# Fitting a nanobody around a tryptophan on an antirepressor domain

A tryptophan on one of the target's helices, with its broad, flat indole ring, was the most distinctive residue of this binding site. The target was an antirepressor protein C-terminal domain-containing protein, possibly just one domain of it, and the binder was a 118-residue nanobody. Every structure here was computed, and every verdict on binding is a prediction from a modelled interface, not a measurement.

Target sequence: MIPEYITLAEAAKTLNLGPRKMIRTLKSRGILDNQRLPSWRYTKRGLFKVETKSFHHPVRGLQHSAKTLVSPAGLEFLRKEFAEQIDIQEAS

Starting nanobody: QVQLQESGGGLVQPGGSLRLSCIASGRTSIIKEMGWFRQVPGKERTFVSGIDWRLGDAYYVNSVKGRFTISRDRAKNTVYLQMNSLKPEDTAVYYCAALDSYIGIEYWGQGTQVTVSS

Folding the sequences together gives this model.
Amino acid sequence: MIPEYITLAEAAKTLNLGPRKMIRTLKSRGILDNQRLPSWRYTKRGLFKVETKSFHHPVRGLQHSAKTLVSPAGLEFLRKEFAEQIDIQEAS
Amino acid sequence: QVQLQESGGGLVQPGGSLRLSCIASGRTSIIKEMGWFRQVPGKERTFVSGIDWRLGDAYYVNSVKGRFTISRDRAKNTVYLQMNSLKPEDTAVYYCAALDSYIGIEYWGQGTQVTVSS
Repeated sequence: MIPEYITLAEAAKTLNLGPRKMIRTLKSRGILDNQRLPSWRYTKRGLFKVETKSFHHPVRGLQHSAKTLVSPAGLEFLRKEFAEQIDIQEAS
Repeated sequence: QVQLQESGGGLVQPGGSLRLSCIASGRTSIIKEMGWFRQVPGKERTFVSGIDWRLGDAYYVNSVKGRFTISRDRAKNTVYLQMNSLKPEDTAVYYCAALDSYIGIEYWGQGTQVTVSS
């Protein structure tokens, strides 16, 4: 069975969190860097995955892009990380 | 492009110590983290320890905590792994690795053998 990976924005929506605020908080806690990429501390636990793509730019040549994806275990990690905020929203 | 060169492996008795070194060269300004992985024949390479290049925060798998210490010297583009209280189960090829800050590409050294036997 292949784990279902979702984007950071999709993870935020699933947890009923603002995606920009969630990403800002993850950066401030050192879970993501300024490029929104996770460290080995989290990827080698299977919580996040970095998806890379390559493309050719007519002027700049070969270019790359990357984005962070969230595994089911990563989603549960995020749920625990933000549990206080989630509980408050559900009570209102 | 980043090139990595390990050194310091060898044969040691149980309870002994070794210090591994890894020098990075090439486009080293893109390094976000460096670390060590190890591989036993017939098994996949596994993470051992890592260190954030700028802040120096170190991470370890549980089986090596308290025995292994990772450190770095940013001026020399070098990462070290001090391995104390070595056990036969630490026997493996140890690989230096670097994680780039651009798109998360992993760069690998050629490996150095560590053998712990009586």

Positions run sequentially along each chain, not by an antibody numbering scheme. The tryptophan was the target's W40, with R41 and K44 in the same helical stretch. Its D33, Q35, L37, P38 and S39 lay in loops, and V50, T52, H64 and A66 in strands.

In the starting model, W40 was met by the nanobody's E33 in CDR1, by A97, L99 and E106 in CDR3, and by framework residues F37 and F47, which also touched the target's K44. A script chose the substitutions, and each variant was built on the baseline, the best design up to that point.

## 1. Position 103

The first substitution was I to S at position 103 in CDR3, where isoleucine had rested against the target's H64, S65 and A66. The modelled interface improved, and this variant became the baseline.

Serine kept the H64 contact, let go of S65 and A66, and formed a backbone hydrogen bond with the target's T52. The nanobody's Y102 gained contact with the target's Q35, and its I105 with H64, while its K32 lost a hydrogen bond to the target's P38 backbone. A smaller side chain probably let CDR3 settle better against the strands.

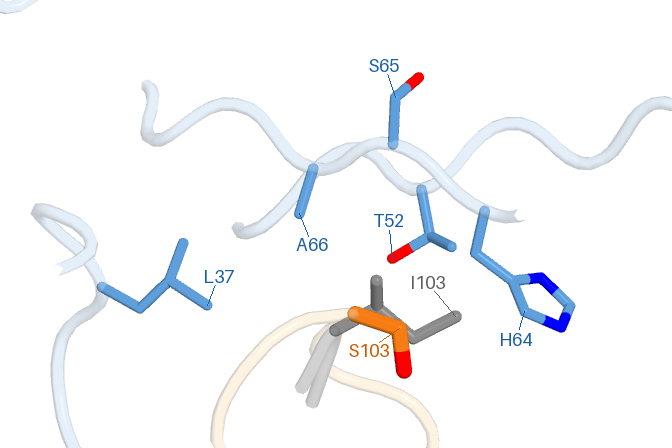
I to S at position 103, with the old side chain gray, the new one orange, and target residues L37, T52, H64, S65 and A66 blue. The close-ups each come from a single predicted structure, whose polar contacts are dashed; the description keeps to bonds found in a majority of the models.

## 2. Positions 33, 98 and 104

This variant combined E to Y at position 33, A to P at position 98 and G to D at position 104. The glutamate had touched the target's S39 and W40 and hydrogen-bonded to the W40 backbone. The alanine had only grazed W40, and the glycine had brushed the target's L37, V50 and T52.

Computed binding went down sharply, leaving no reliable pose. A lost hydrogen bond, a backbone constrained by proline or a charge near hydrophobic residues could each have been responsible.

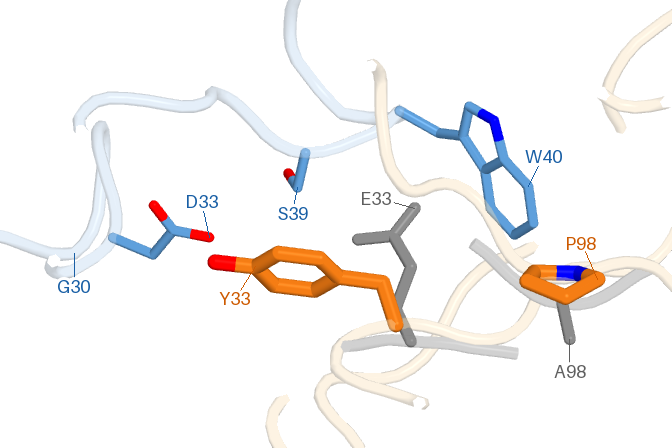
E to Y at position 33 and A to P at position 98, laid onto the earlier design's pose, with target residues G30, D33, S39 and W40.

## 3. Positions 59, 99 and 105

Next came Y to F at position 59 in CDR2, with L to I at position 99 and I to D at position 105 in CDR3. The old residues had leaned, respectively, on the target's R41, on W40, and on T52 and H64.

The variant was predicted to bind far more weakly and could not be placed with confidence. Aspartate at a hydrophobic contact was the most drastic change, but the two subtler ones could not be cleared.

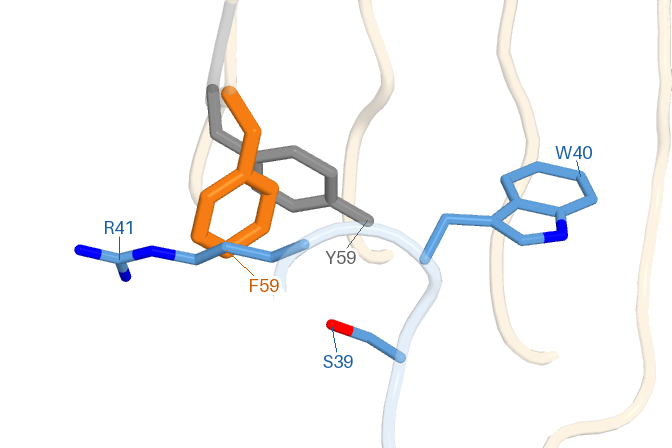
Y to F at position 59, laid onto the earlier design's pose, with target residues S39, W40 and R41.

## 4. Position 99

L to K at position 99 replaced a leucine that lay against the target's W40. The modelled interface deteriorated severely, and no dependable pose emerged. Leucine suits an indole ring, whereas lysine would probably have had to shed water from its charged tip to sit there.

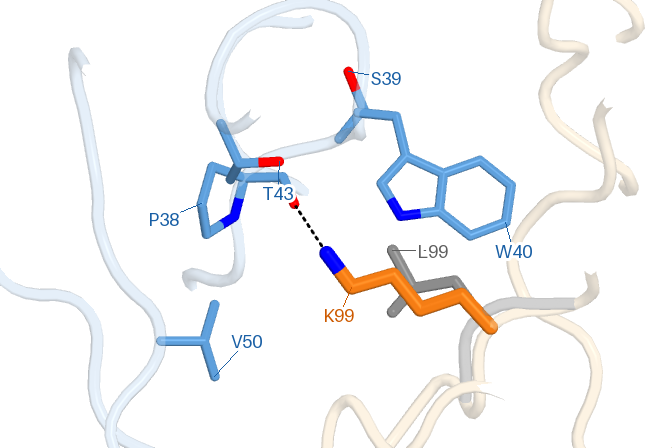
L to K at position 99, with target residues P38, S39, W40, T43 and V50.

## 5. Position 105

I to L at position 105 altered the branching of a side chain touching the target's T52 and H64. Computed binding was essentially unchanged, so the baseline kept isoleucine. Leucine made the same contacts, suggesting that either aliphatic shape fitted.

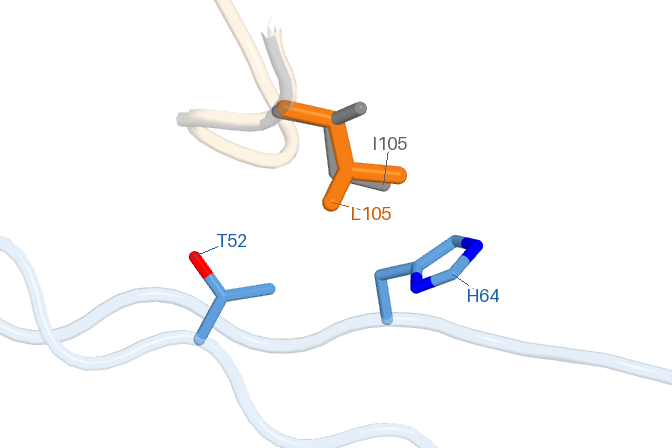
I to L at position 105, with target residues T52 and H64.

## 6. Position 105

The same isoleucine, against the target's T52 and H64, was the site of I to Y at position 105. This time the nanobody was predicted to bind much more weakly, with its placement uncertain. A long, rigid ring may not have fitted a space that accepted isoleucine and leucine.

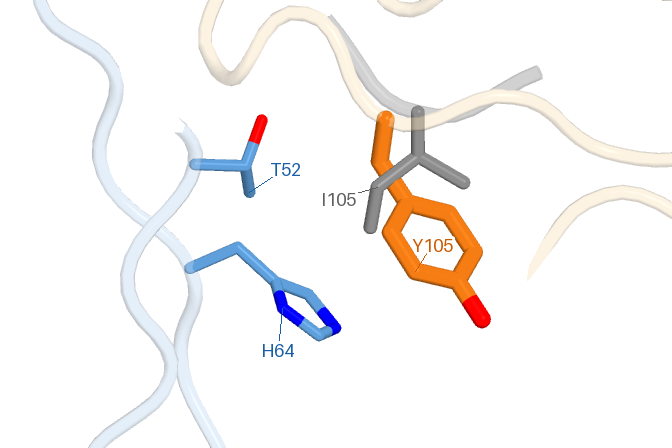
I to Y at position 105, with target residues T52 and H64.

## 7. Position 59

Y to Q at position 59 exchanged the ring lying against the target's R41 for a flexible amide. Computed binding fell steeply, and the model offered no convincing pose. Aromatic rings pair well with arginine's flat, charged group, and glutamine probably could not supply an equivalent surface.

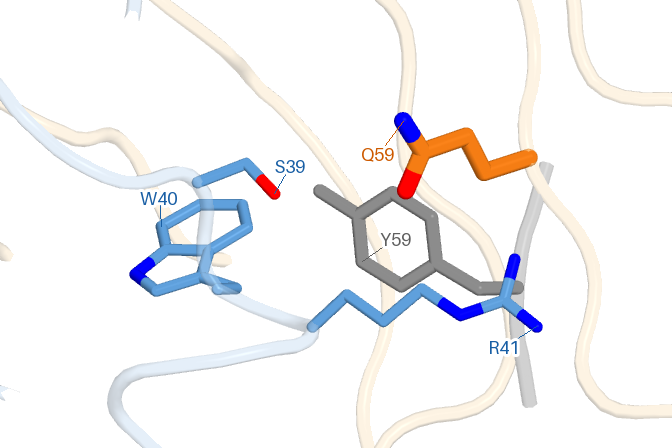
Y to Q at position 59, with target residues S39, W40 and R41.

## 8. Position 32

The substitution here was K to H at position 32 in CDR1. Lysine had formed a salt bridge with the target's D33, hydrogen-bonded to its L37 backbone and touched S39.

The modelled interface deteriorated so badly that no pose could be trusted. Histidine is shorter and mostly uncharged at neutral pH, so it likely could not maintain the salt bridge.

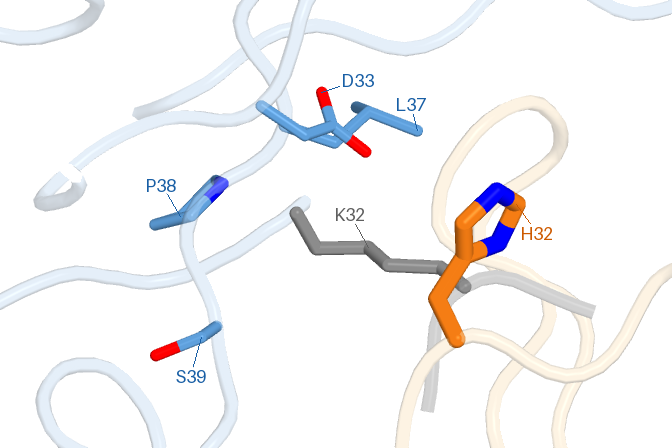
K to H at position 32, with target residues D33, L37, P38 and S39.

## 9. Positions 101, 102 and 103

Neighbouring CDR3 residues changed together: S to V at position 101, Y to K at position 102 and S to M at position 103. S101 had skimmed the target's D33, Q35 and L37, Y102 had rested on Q35, and S103 had engaged T52 and H64.

Down went computed binding, by a wide margin and without a credible pose. Restoring bulk at 103 may have contributed, but no substitution was isolated.

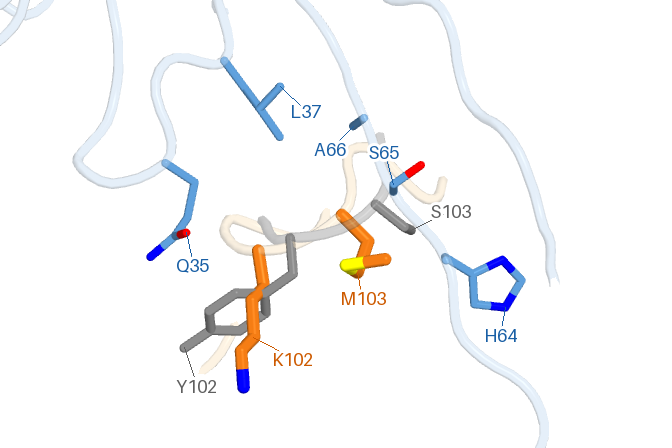
S to M at position 103 and Y to K at position 102, with target residues Q35, L37, H64, S65 and A66.

## 10. Position 59

Y to W at position 59 enlarged the ring beside the target's R41. The variant was predicted to bind about as tightly as the baseline, which retained tyrosine. Tryptophan still lay against R41. Taken with the glutamine result, this suggested that an aromatic face mattered and extra size added little.

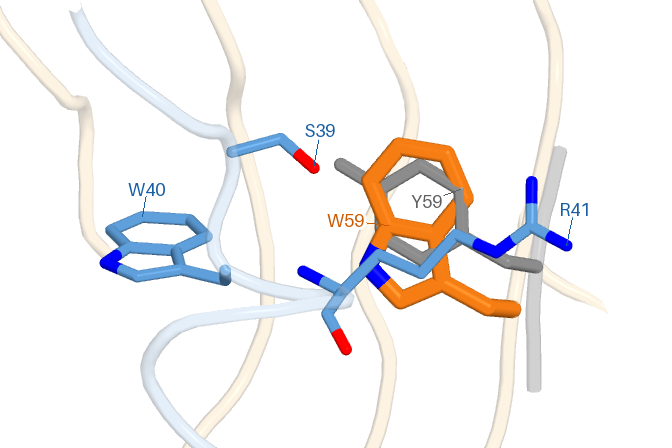
Y to W at position 59, with target residues S39, W40 and R41.

## 11. Position 106

E to D at position 106 shortened a CDR3 side chain by one carbon. Glutamate had packed against the target's W40, hydrogen-bonded to it and formed a salt bridge with K44.

The modelled interface deteriorated drastically, and the pose became unreliable. With the charge preserved, the likely problem was reach: aspartate may have been too short to serve both partners.

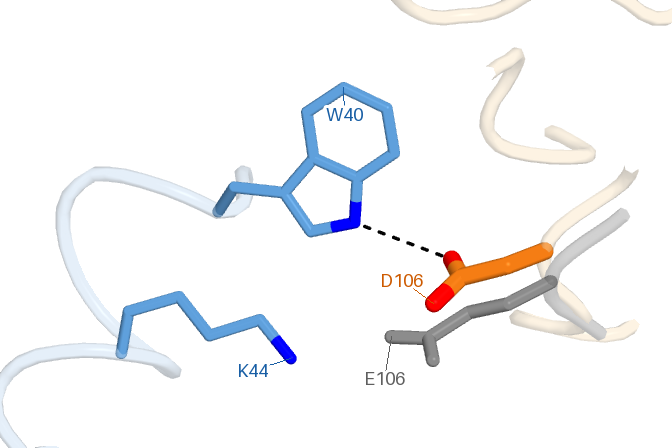
E to D at position 106, with target residues W40 and K44.

## 12. Positions 100, 102 and 105

This variant carried D to E at position 100, Y to R at position 102 and I to L at position 105. The aspartate had no consistent target contact, the tyrosine touched the target's Q35, and the isoleucine met T52 and H64.

It was predicted to bind more tightly, and all three substitutions entered the baseline. Each new residue had the same target contacts as its predecessor, with E100 still making no steady one, so contacts did not explain the gain. Leucine alone had been neutral, which hinted at the other substitutions or the combination.

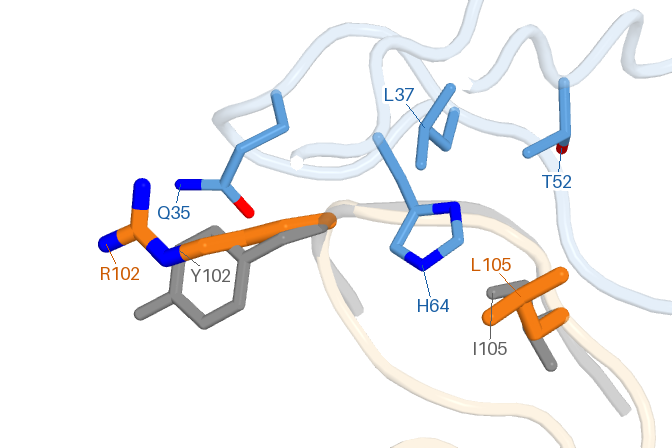
Y to R at position 102 and I to L at position 105, with target residues Q35, L37, T52 and H64.

## 13. Position 98

A to F at position 98 put a large ring where alanine had only grazed the target's W40. Computed binding went up, and phenylalanine was carried forward. It too made only glancing contact with W40. It might have steadied CDR3 from within the nanobody, but the contacts left the reason open.

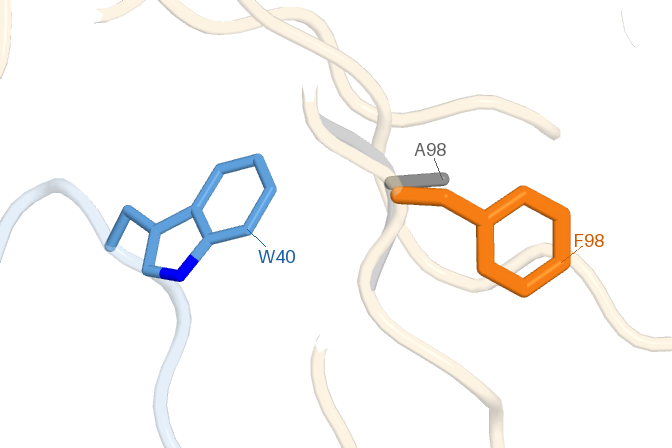
A to F at position 98, with target residue W40.

## 14. Position 106

E to H at position 106 replaced the glutamate linking the target's W40 and K44. The modelled interface deteriorated, and glutamate stayed. Histidine preserved the packing and hydrogen bond with W40 but lost the K44 salt bridge. Alongside the aspartate result, this implied that both reach and negative charge counted.

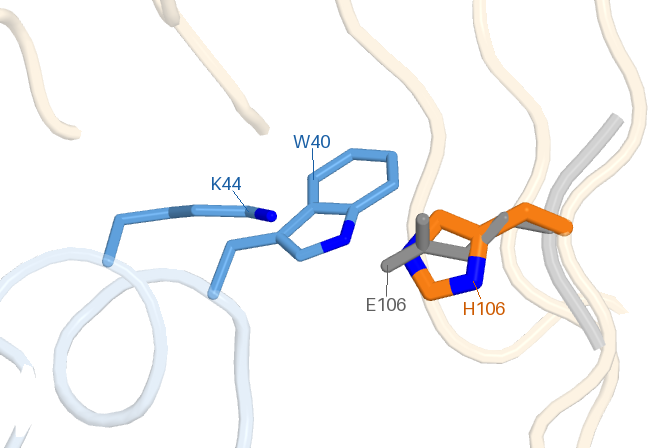
E to H at position 106, with target residues W40 and K44.

## 15. Positions 34, 35 and 98

M to Y at position 34 and G to P at position 35, both in CDR1, were joined by F to Y at position 98. Each old residue had only brushed the target's W40.

A large drop in computed binding followed, with no well-defined pose. Positions 34 and 35 usually help form a nanobody's core strand, which added bulk or proline could distort, though the cause was not isolated.

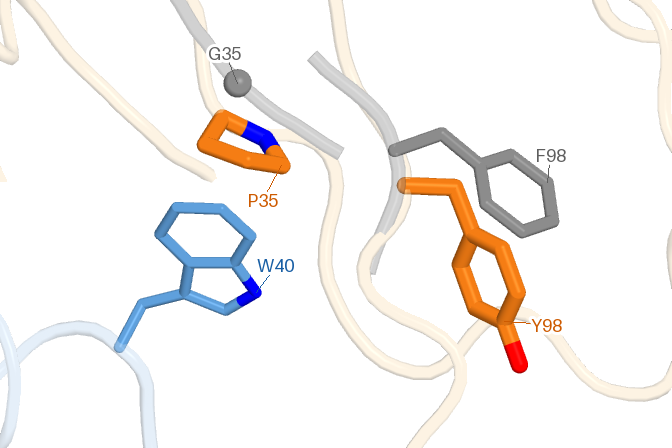
G to P at position 35 and F to Y at position 98, with target residue W40.

## 16. Position 33

E to M at position 33 replaced the glutamate that touched the target's W40 and hydrogen-bonded to its backbone. The variant was predicted to bind far more weakly, had no trustworthy pose and was set aside. Methionine has similar length but is a poor hydrogen-bond acceptor, so losing that polar anchor was the probable cause.

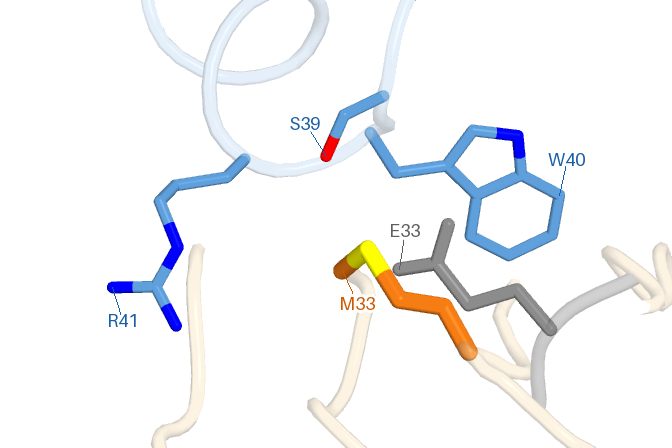
E to M at position 33, with target residues S39, W40 and R41.

## What this target favors

The best design was variant 13, carrying F98, E100, R102, S103 and L105. It was predicted to bind far more tightly than the starting nanobody, although its modelled interface earned only moderate confidence.

Final nanobody: QVQLQESGGGLVQPGGSLRLSCIASGRTSIIKEMGWFRQVPGKERTFVSGIDWRLGDAYYVNSVKGRFTISRDRAKNTVYLQMNSLKPEDTAVYYCAFLESRSGLEYWGQGTQVTVSS

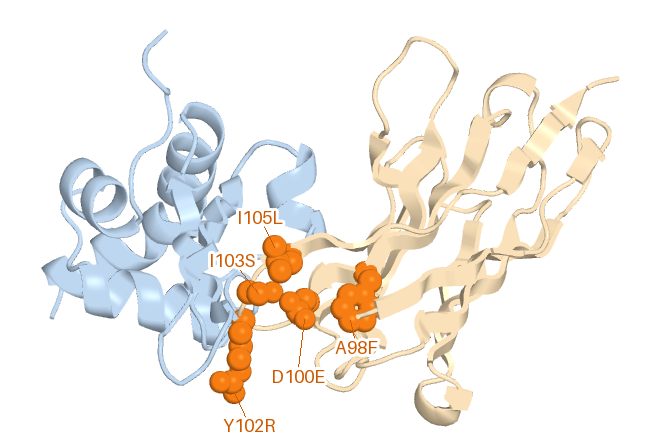
The whole final complex, with the target pale blue, the nanobody pale orange and the side chains that differ from the start as orange spheres.

The predictions favored a hydrophobic surround for the target's W40, supplied by the nanobody's L99, A97, F37 and F47, although the last three were never varied. They also favored specific polar partners: E33 for the target's W40 backbone, E106 for its W40 and K44, and K32 for its D33.

Elsewhere, the models preferred tyrosine or tryptophan at nanobody position 59 against the target's R41. Facing the target's T52 and H64, they favored a small serine at 103 and isoleucine or leucine at 105. Phenylalanine at 98 helped for unclear reasons, while E100 and R102 were supported only as part of a combination.

The predictions argued against a positive charge at nanobody position 99, a bulky ring at 105 and a flexible amide at 59. They also discouraged shortening or neutralizing the charged anchors at 32, 33 and 106, where even a replacement as conservative as aspartate for E106 was costly.